A minibinder against bacterial MsrA

The target was the bacterial peptide methionine sulfoxide reductase MsrA, an enzyme that repairs oxidized methionine in proteins. Its site centred on a helical stretch bearing the nonpolar V199, F203, Y204, A206 and G207 and the positively charged R200 and R202, with W62 and Y189 nearby. All structures and changes in binding described here came from computation, and none from measurement.

Target sequence: MTRYTRIPFPALRRLTPLASLLGGLLLVGHAHAFDPQTVPKGVAEGVAQGQEVAIFAGGCFWCMEGPFDKLEGVISTTSGYTAGEQDNPTYKQVSSGGTGHTEAVKVVYEPEKVSYDTLLDVFWHNIDPVAVDRQFCDAGTQYRSGIYPLDEAQRDAAEASRDALKDRFPDGIATEIEAAGPWYAAEDYHQDFYKKNPVRYRFYRAGCGRDDRLEEIWGDDAPAH

Starting binder, 63 residues: EKLTEKEFIALMQRALLKLENGEITFEEAAELMFYAKENAEEDYNELFSKFYKIMFKRFGPPP

Predicted starting complex, target first:
């Protein structure tokens, strides 16, 4: 099992405000990681109190729900579009390659049961970190890999996780790390595709060569089929 | 007992033709193509990938 080399950035970003505020009583509220009123449009949908959100692009979103769904503490995964500028995109528009959006997965989770660092580990081992504007068999900017942090703590963790992989990928890691933007859930047909369409999903996955490439990249660290 | 490359291609082409003619569903064609892959004497991954691309380009989502 691969372990992160984690740099303890979270403490650095928040300790200064605490020192100045002991006269104020509102202090505990601003220390919480997730605030549904501060996140971009669409991100807070389906999120209960005490839950958090992580957003990842790993190519075809049919393949990205399962790795997260099997983790204890993950409440839900939703396939969607993000990182582009076009509002309310459809699958057909995103597939044309002109919207700037990625195919992505929104992961709602219980932080007391699964950490963002664990989600990052699952993400990295389920993608090709060196592929540019593609993942596996799927070419196009909509299939680029990405991590979209919702706050400074997630950004620091995401950057640390990418830095920890730099020596393994000396020609560079293509995965973008960009502040989260608006989230648009994909059409119902795409949700839980691997569960609803097991034969079609298995056929896609076999023909795409995703698992063979993951084994080539990660070796013993590759996810189980 | 294992399928040669020629037999593999023939089974893959037959499954695709039946799908194109409306004789079987996408899922039934995929199962026939898996049968060919599982019974082939070698891993014909590049050939399999070519048929998979045709299947999704012509008969997959979207609409």
């Amino acid at each position: 099992m691969t372990r992160y080399t984690r740099i303890p950035f979270p403490a650095l970003r928040r300790l200064t405000p605490l020192a100045s505020l002991l006269g104020g009583l509102l202090l505990v509220g601003h220390a919480h990681a997730f605030d549904p009123q501060t996140v971009p449009k669409g991100v807070a949908e389906g999120v209960a109190q005490g839950q958090e959100v992580a957003i990842f692009a790993g190519g075809c979103f049919w393949c990205m729900e399962g790795p997260f769904d099997k983790l204890e503490g993950v409440i839900s995964t939703t396939s969607g579009y993000t990182a582009g500028e076009q509002d309310n995109p459809t699958y057909k528009q995103v597939s044309s390659g002109g919207t700037g959006h990625t195919e992505a997965v929104k992961v709602v989770y219980e932080p007391e049961k699964v950490s963002y660092d664990t989600l990052l580990d699952v993400f990295w081992h389920n993608i090709d970190p060196v592929a540019v504007d593609r993942q596996f068999c799927d070419a196009g900017t909509q299939y680029r890999s990405g991590i979209y942090p919702l706050d400074e703590a997630q950004r620091d963790a995401a950057e640390a996780s990418r830095d920890a992989l730099k020596d393994r990928f000396p020609d560079g890691i293509a995965t973008e790390i960009e502040a989260a933007g608006p989230w648009y859930a994909a059409e119902d047909y795409h949700q839980d595709f691997y569960k609803k369409n097991p034969v079609r999903y298995r056929f896609y996955r076999a023909g795409c060569g995703r698992d063979d490439r993951l084994e080539e990249i990660w070796g013993d660290d590759a996810p189980a089929h | 007992e294992k399928l040669t490359e020629k037999e593999f291609i023939a089974l893959m082409q037959r499954a695709l033709l039946k799908l194109e003619n409306g004789e079987i569903t996408f899922e039934e064609a995929a199962e026939l193509m898996f049968y060919a892959k599982e019974n082939a004497e070698e891993d014909y991954n590049e050939l399999f990938s070519k048929f998979y691309k045709i299947m999704f380009k012509r008969f997959g989502p979207p609409p």

The binder met this surface with its second and third helices. Each variant was built on the incumbent, the best design up to that point, and compared with it.

F34E was predicted to bind far more weakly. In the binder's second helix, F34 had rested against the target's R202, F203 and A206, whereas the glutamate variant could not be placed reliably. Burying a charge against a largely nonpolar patch probably cost more than the nearby arginine could repay.

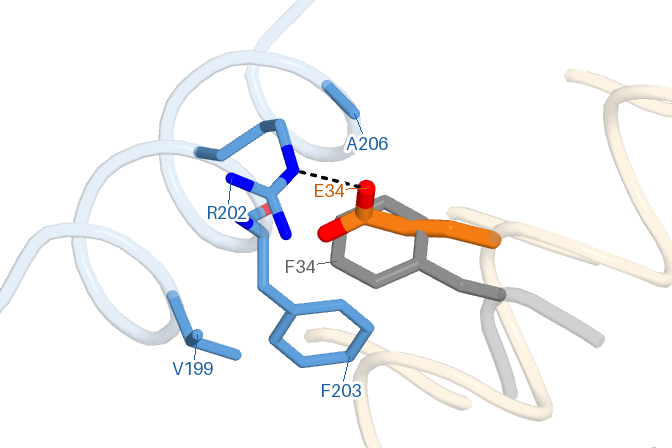
F34E beside target V199, R202, F203 and A206, with the old side chain in gray, the new one in orange and target residues in blue. In every panel, a dashed line is a polar contact in that particular model; a bond that most other predictions lack is treated as absent in the text.

F34L + F56W was predicted to bind more tightly and became the incumbent. Leucine kept the target's R202 and F203 but released A206, which binder K37 now reached. In the third helix, tryptophan retained the target's W62, F203 and Y204 but not R200. Binder E27 added contact with R200 and N45 gained a hydrogen bond to target D212, while E31 lost its salt bridge to R202. Both substitutions preserved nonpolar contact, but neither could be credited alone.

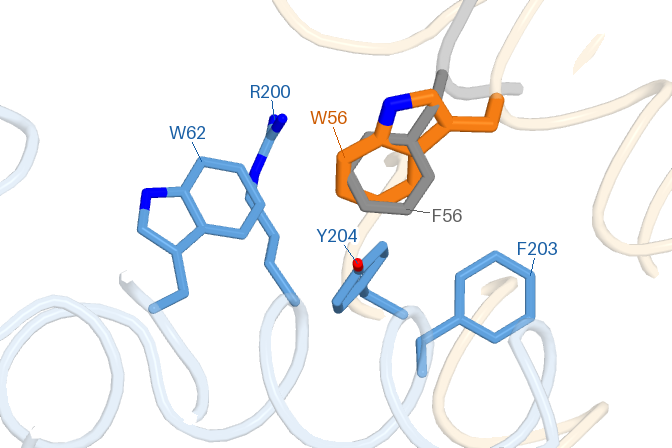
F56W with target W62, R200, F203 and Y204.

With E27R, predicted binding became much weaker. Binder E27, in the second helix, had touched the target's V199 and R200 and formed a salt bridge with the latter. Arginine kept only V199, presumably because attraction between opposite charges had given way to repulsion.

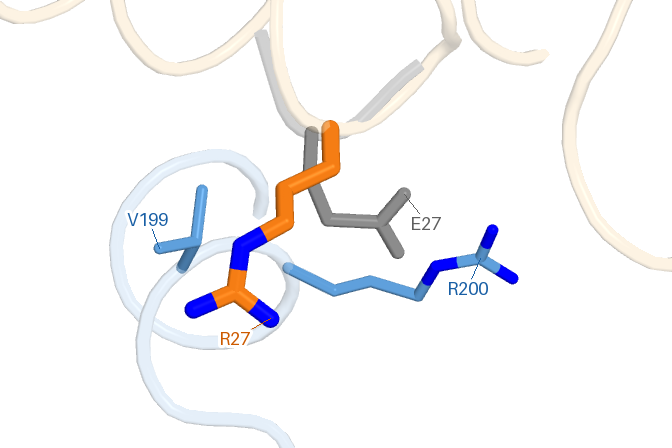
E27R with target V199 and R200.

M55Y was predicted to bind more weakly. Both side chains at this third-helix position touched the target's F203, so the contacts did not explain the loss. A rigid ring may have fitted less comfortably than flexible methionine.

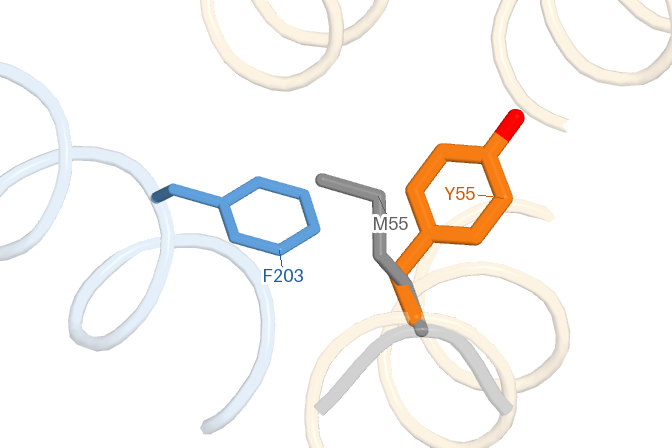
M55Y with target F203.

For E27D + A30F, the prediction was far weaker binding, with no dependable placement of the binder. Aspartate kept the negative charge but shortened its reach toward target R200, and phenylalanine added bulk where binder A30 had sat against F203. Either could have been responsible.

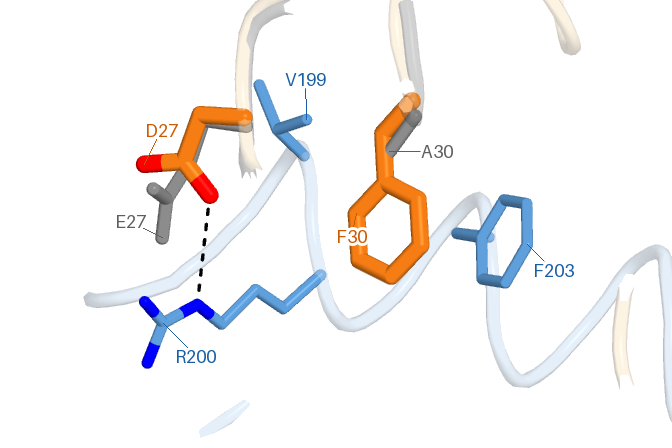
E27D + A30F with target V199, R200 and F203.

L34G + P61Q was predicted to bind much more weakly, and its position on the target was uncertain. Glycine removed the side chain covering the target's R202 and F203 and could have destabilized the helix. Binder P61, in the terminal loop, had only grazed Y189 and R200, making position 34 the likelier, though unproven, cause.

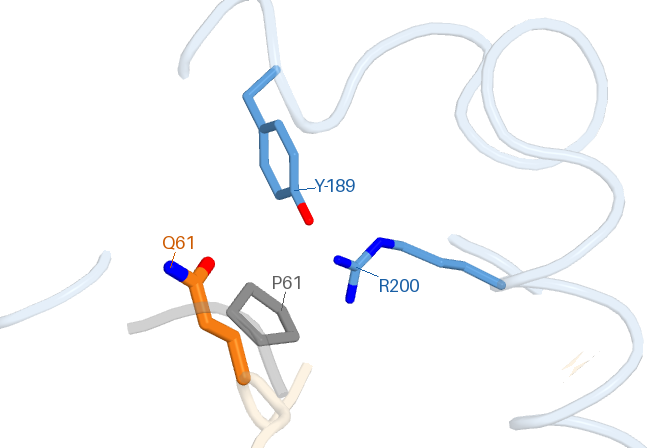
P61Q with target Y189 and R200.

Predicted binding fell steeply with F26M + F48Y, which yielded no trustworthy complex. Binder F26, in the second helix, had lain against the target's R200 and F203, and F48, in the third, against F203, A206 and G207. Losing one ring or adding a hydroxyl to the other might have disturbed this close packing.

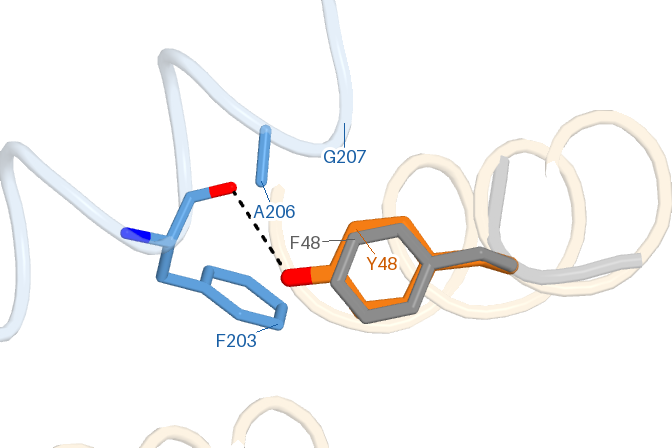
F48Y with target F203, A206 and G207.

Y52M was predicted to bind more tightly and was carried forward as the incumbent. Methionine in the third helix touched the same target residues as tyrosine had, F203, Y204 and G207, while binder W56 gained contact with R200. A slimmer, flexible side chain may have let the neighbouring groups settle more closely.

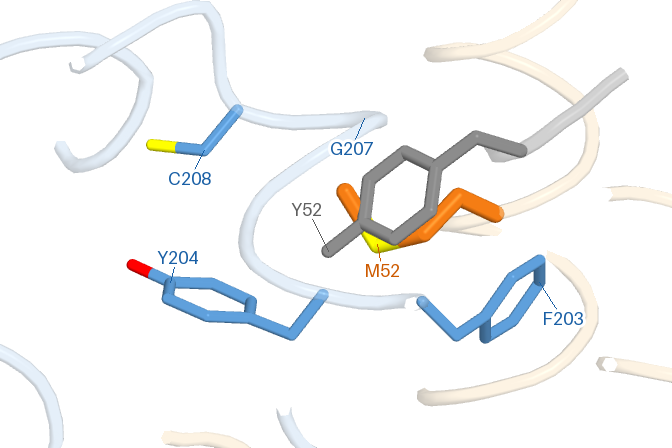
Y52M with target F203, Y204, G207 and C208.

F26E + E31P was predicted to bind far more weakly, and no reliable arrangement emerged. Glutamate put a charge where the binder's ring had covered target R200 and F203. Proline, replacing a residue that touched V199, was liable to distort the second helix. The two effects could not be separated.

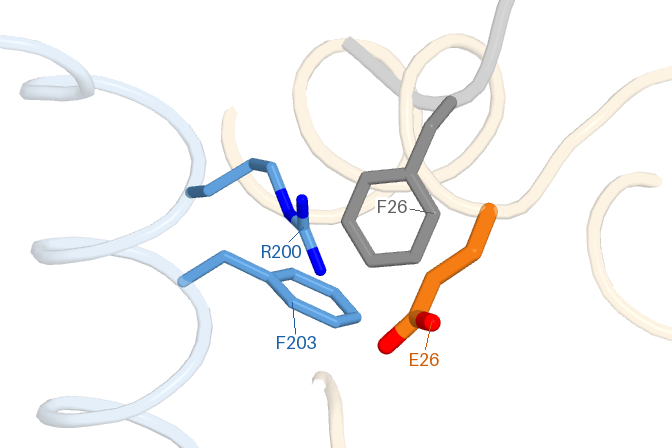
F26E with target R200 and F203.

F26V gave weaker predicted binding. The binder shifted, and valine touched the target's R202 instead of R200 and F203. Binder A15 and L16 met F203 and L19 met V199, but E27 lost its contacts, including the salt bridge. The large ring therefore seemed to help hold the binder in register.

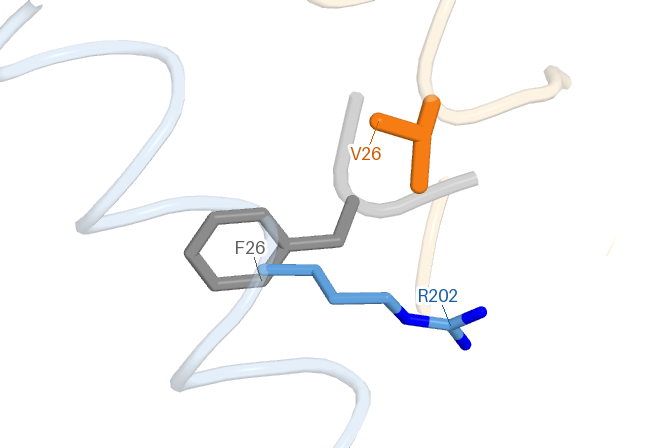
F26V with target R202, the old binder overlaid on the new pose.

F48M + P63A was predicted to bind more weakly. The binder adopted a different orientation, with methionine touching the target's C137 and G207 and leaving F203 and A206. The binder's terminal P63 had lain against W62 and Y204 and made a backbone hydrogen bond to Y91, whereas alanine held no lasting contact. Either loss could have mattered.

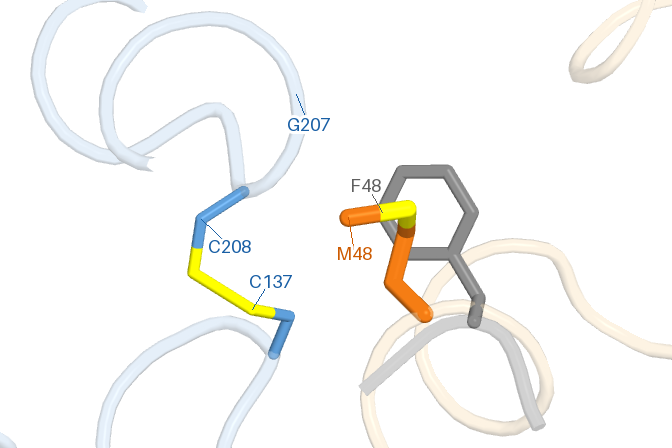
F48M with target C137, G207 and C208, the old binder overlaid on the new pose.

S49A left predicted binding about the same, and the incumbent stayed. Serine in the third helix had hydrogen-bonded to the backbone of target G207, which alanine merely brushed. The bond evidently added little, perhaps because water could satisfy the same groups.

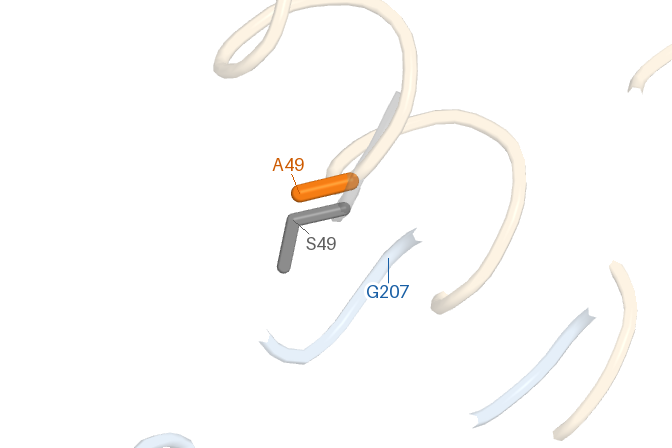
S49A with target G207.

F59I was predicted to bind about as tightly as the incumbent and was not retained. Phenylalanine, late in the third helix, had only skimmed target R200, and isoleucine made no persistent contact, consistent with a peripheral position.

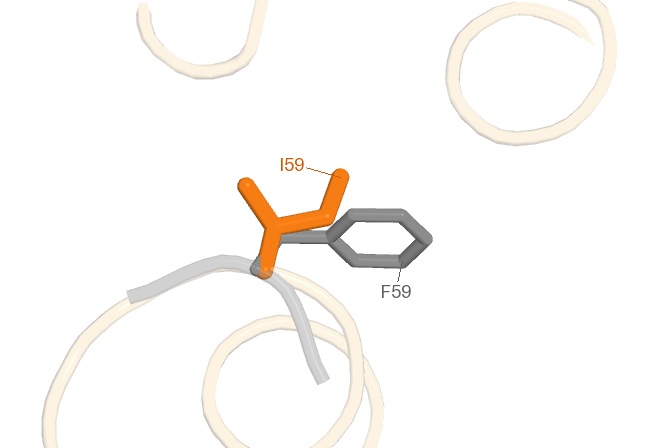
F59I, with no target residue near enough to be drawn.

K37M + S49E made no appreciable difference to predicted binding and was set aside. Methionine gave up lysine's contact with target A206, and glutamate touched G207 without serine's hydrogen bond. Binder K53 gained a hydrogen bond to the backbone of target C137. These changes may have been minor or may have offset one another.

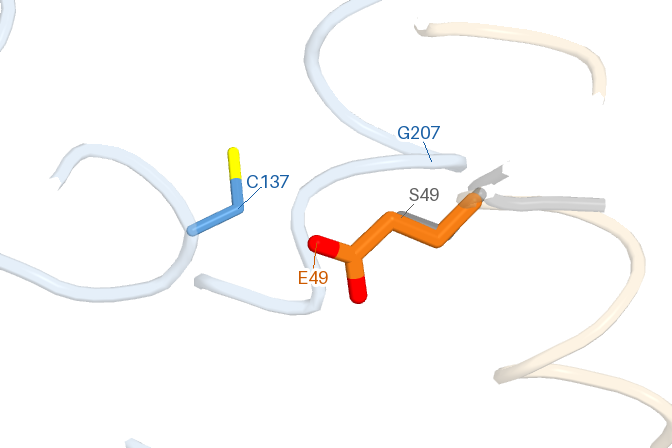
S49E with target C137 and G207.

M55F was predicted to bind more weakly. The ring still met target F203, but binder M52 lost contact with Y204, and P61 with Y189. Together with M55Y, this suggested that aromatic bulk was the difficulty, since removing the hydroxyl did not avoid a loss.

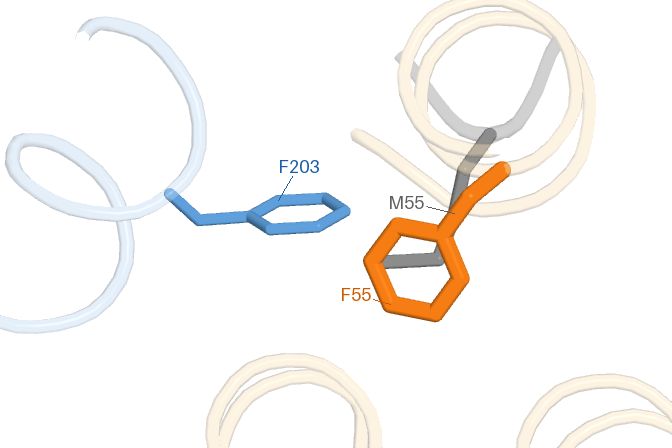
M55F with target F203.

For E27K + P63G, weaker binding was predicted. The binder shifted, lysine kept target V199 without the R200 salt bridge, and glycine lost proline's hold on W62, Y204 and Y91. The charge reversal echoed E27R, although the loosened terminus could also have contributed.

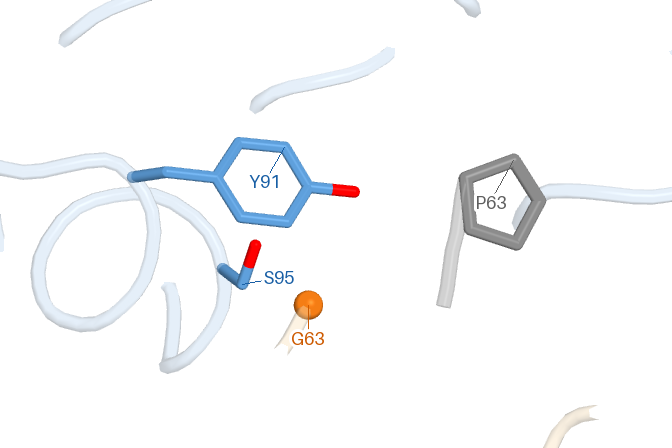
P63G with target Y91 and S95, the old binder overlaid on the new pose.

M52V + M55L was predicted to bind more weakly. Valine retained the target's F203 and G207 but no longer reached Y204, while leucine still touched F203. Shorter, branched side chains may have filled this space less well, though neither was tested alone.

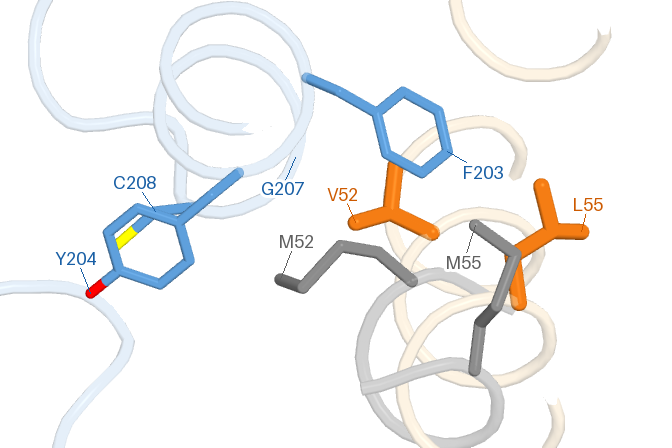
M52V + M55L with target F203, Y204, G207 and C208.

L34M + W56F was predicted to bind more tightly and replaced the incumbent. Methionine kept leucine's contacts with the target's R202 and F203. The restored phenylalanine retained W62, R200, F203 and Y204, giving up tryptophan's contact with F193. The contacts offered no clear reason for the gain, and neither substitution was isolated.

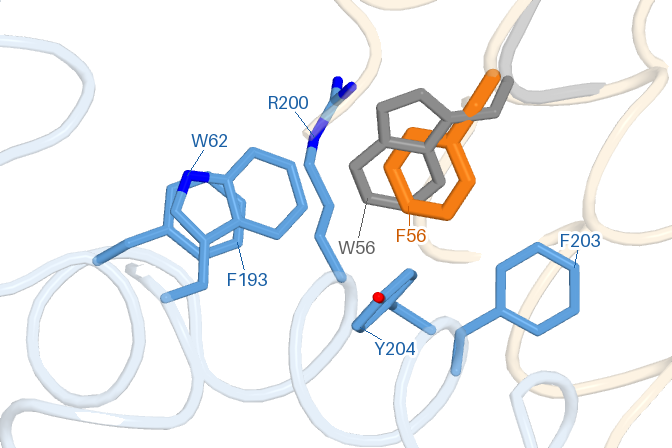
W56F with target W62, F193, R200, F203 and Y204.

This variant was the best overall. It differed from the start only by F34M + Y52M, yet was predicted to bind far more tightly, with a confidently modelled interface.

Final binder: EKLTEKEFIALMQRALLKLENGEITFEEAAELMMYAKENAEEDYNELFSKFMKIMFKRFGPPP

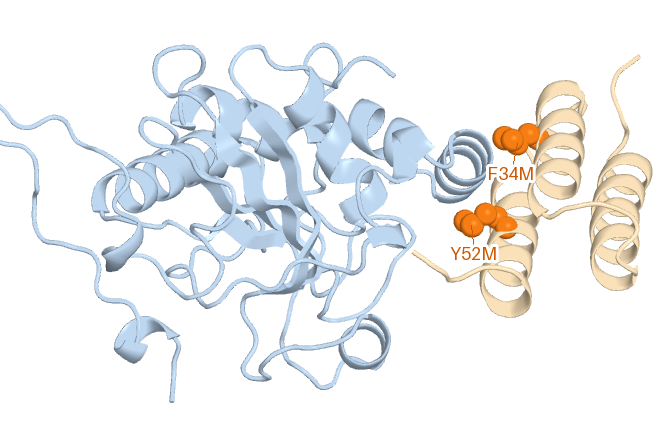
The final complex, with the target in pale blue, the binder in pale orange and side chains that differ from the start as orange spheres.

The predictions favored a close-fitting nonpolar enclosure for the target's F203, formed by binder positions 26, 30, 33, 34, 48, 52, 55 and 56. Phenylalanine suited 26, and the best design also had it at 48 and 56, with a small alanine at 30. Flexible methionine suited 52 and 55 and served well at 34. Around this core, the predictions favored glutamate at 27 to pair with target R200, while positions 49 and 59 were tolerant. They argued against a positive charge at 27, a negative charge at 34, a small side chain at 26 and aromatic rings at 55. On the weaker evidence of paired substitutions, they also favored keeping the binder's terminal P63 and avoiding glycine or proline within the second helix.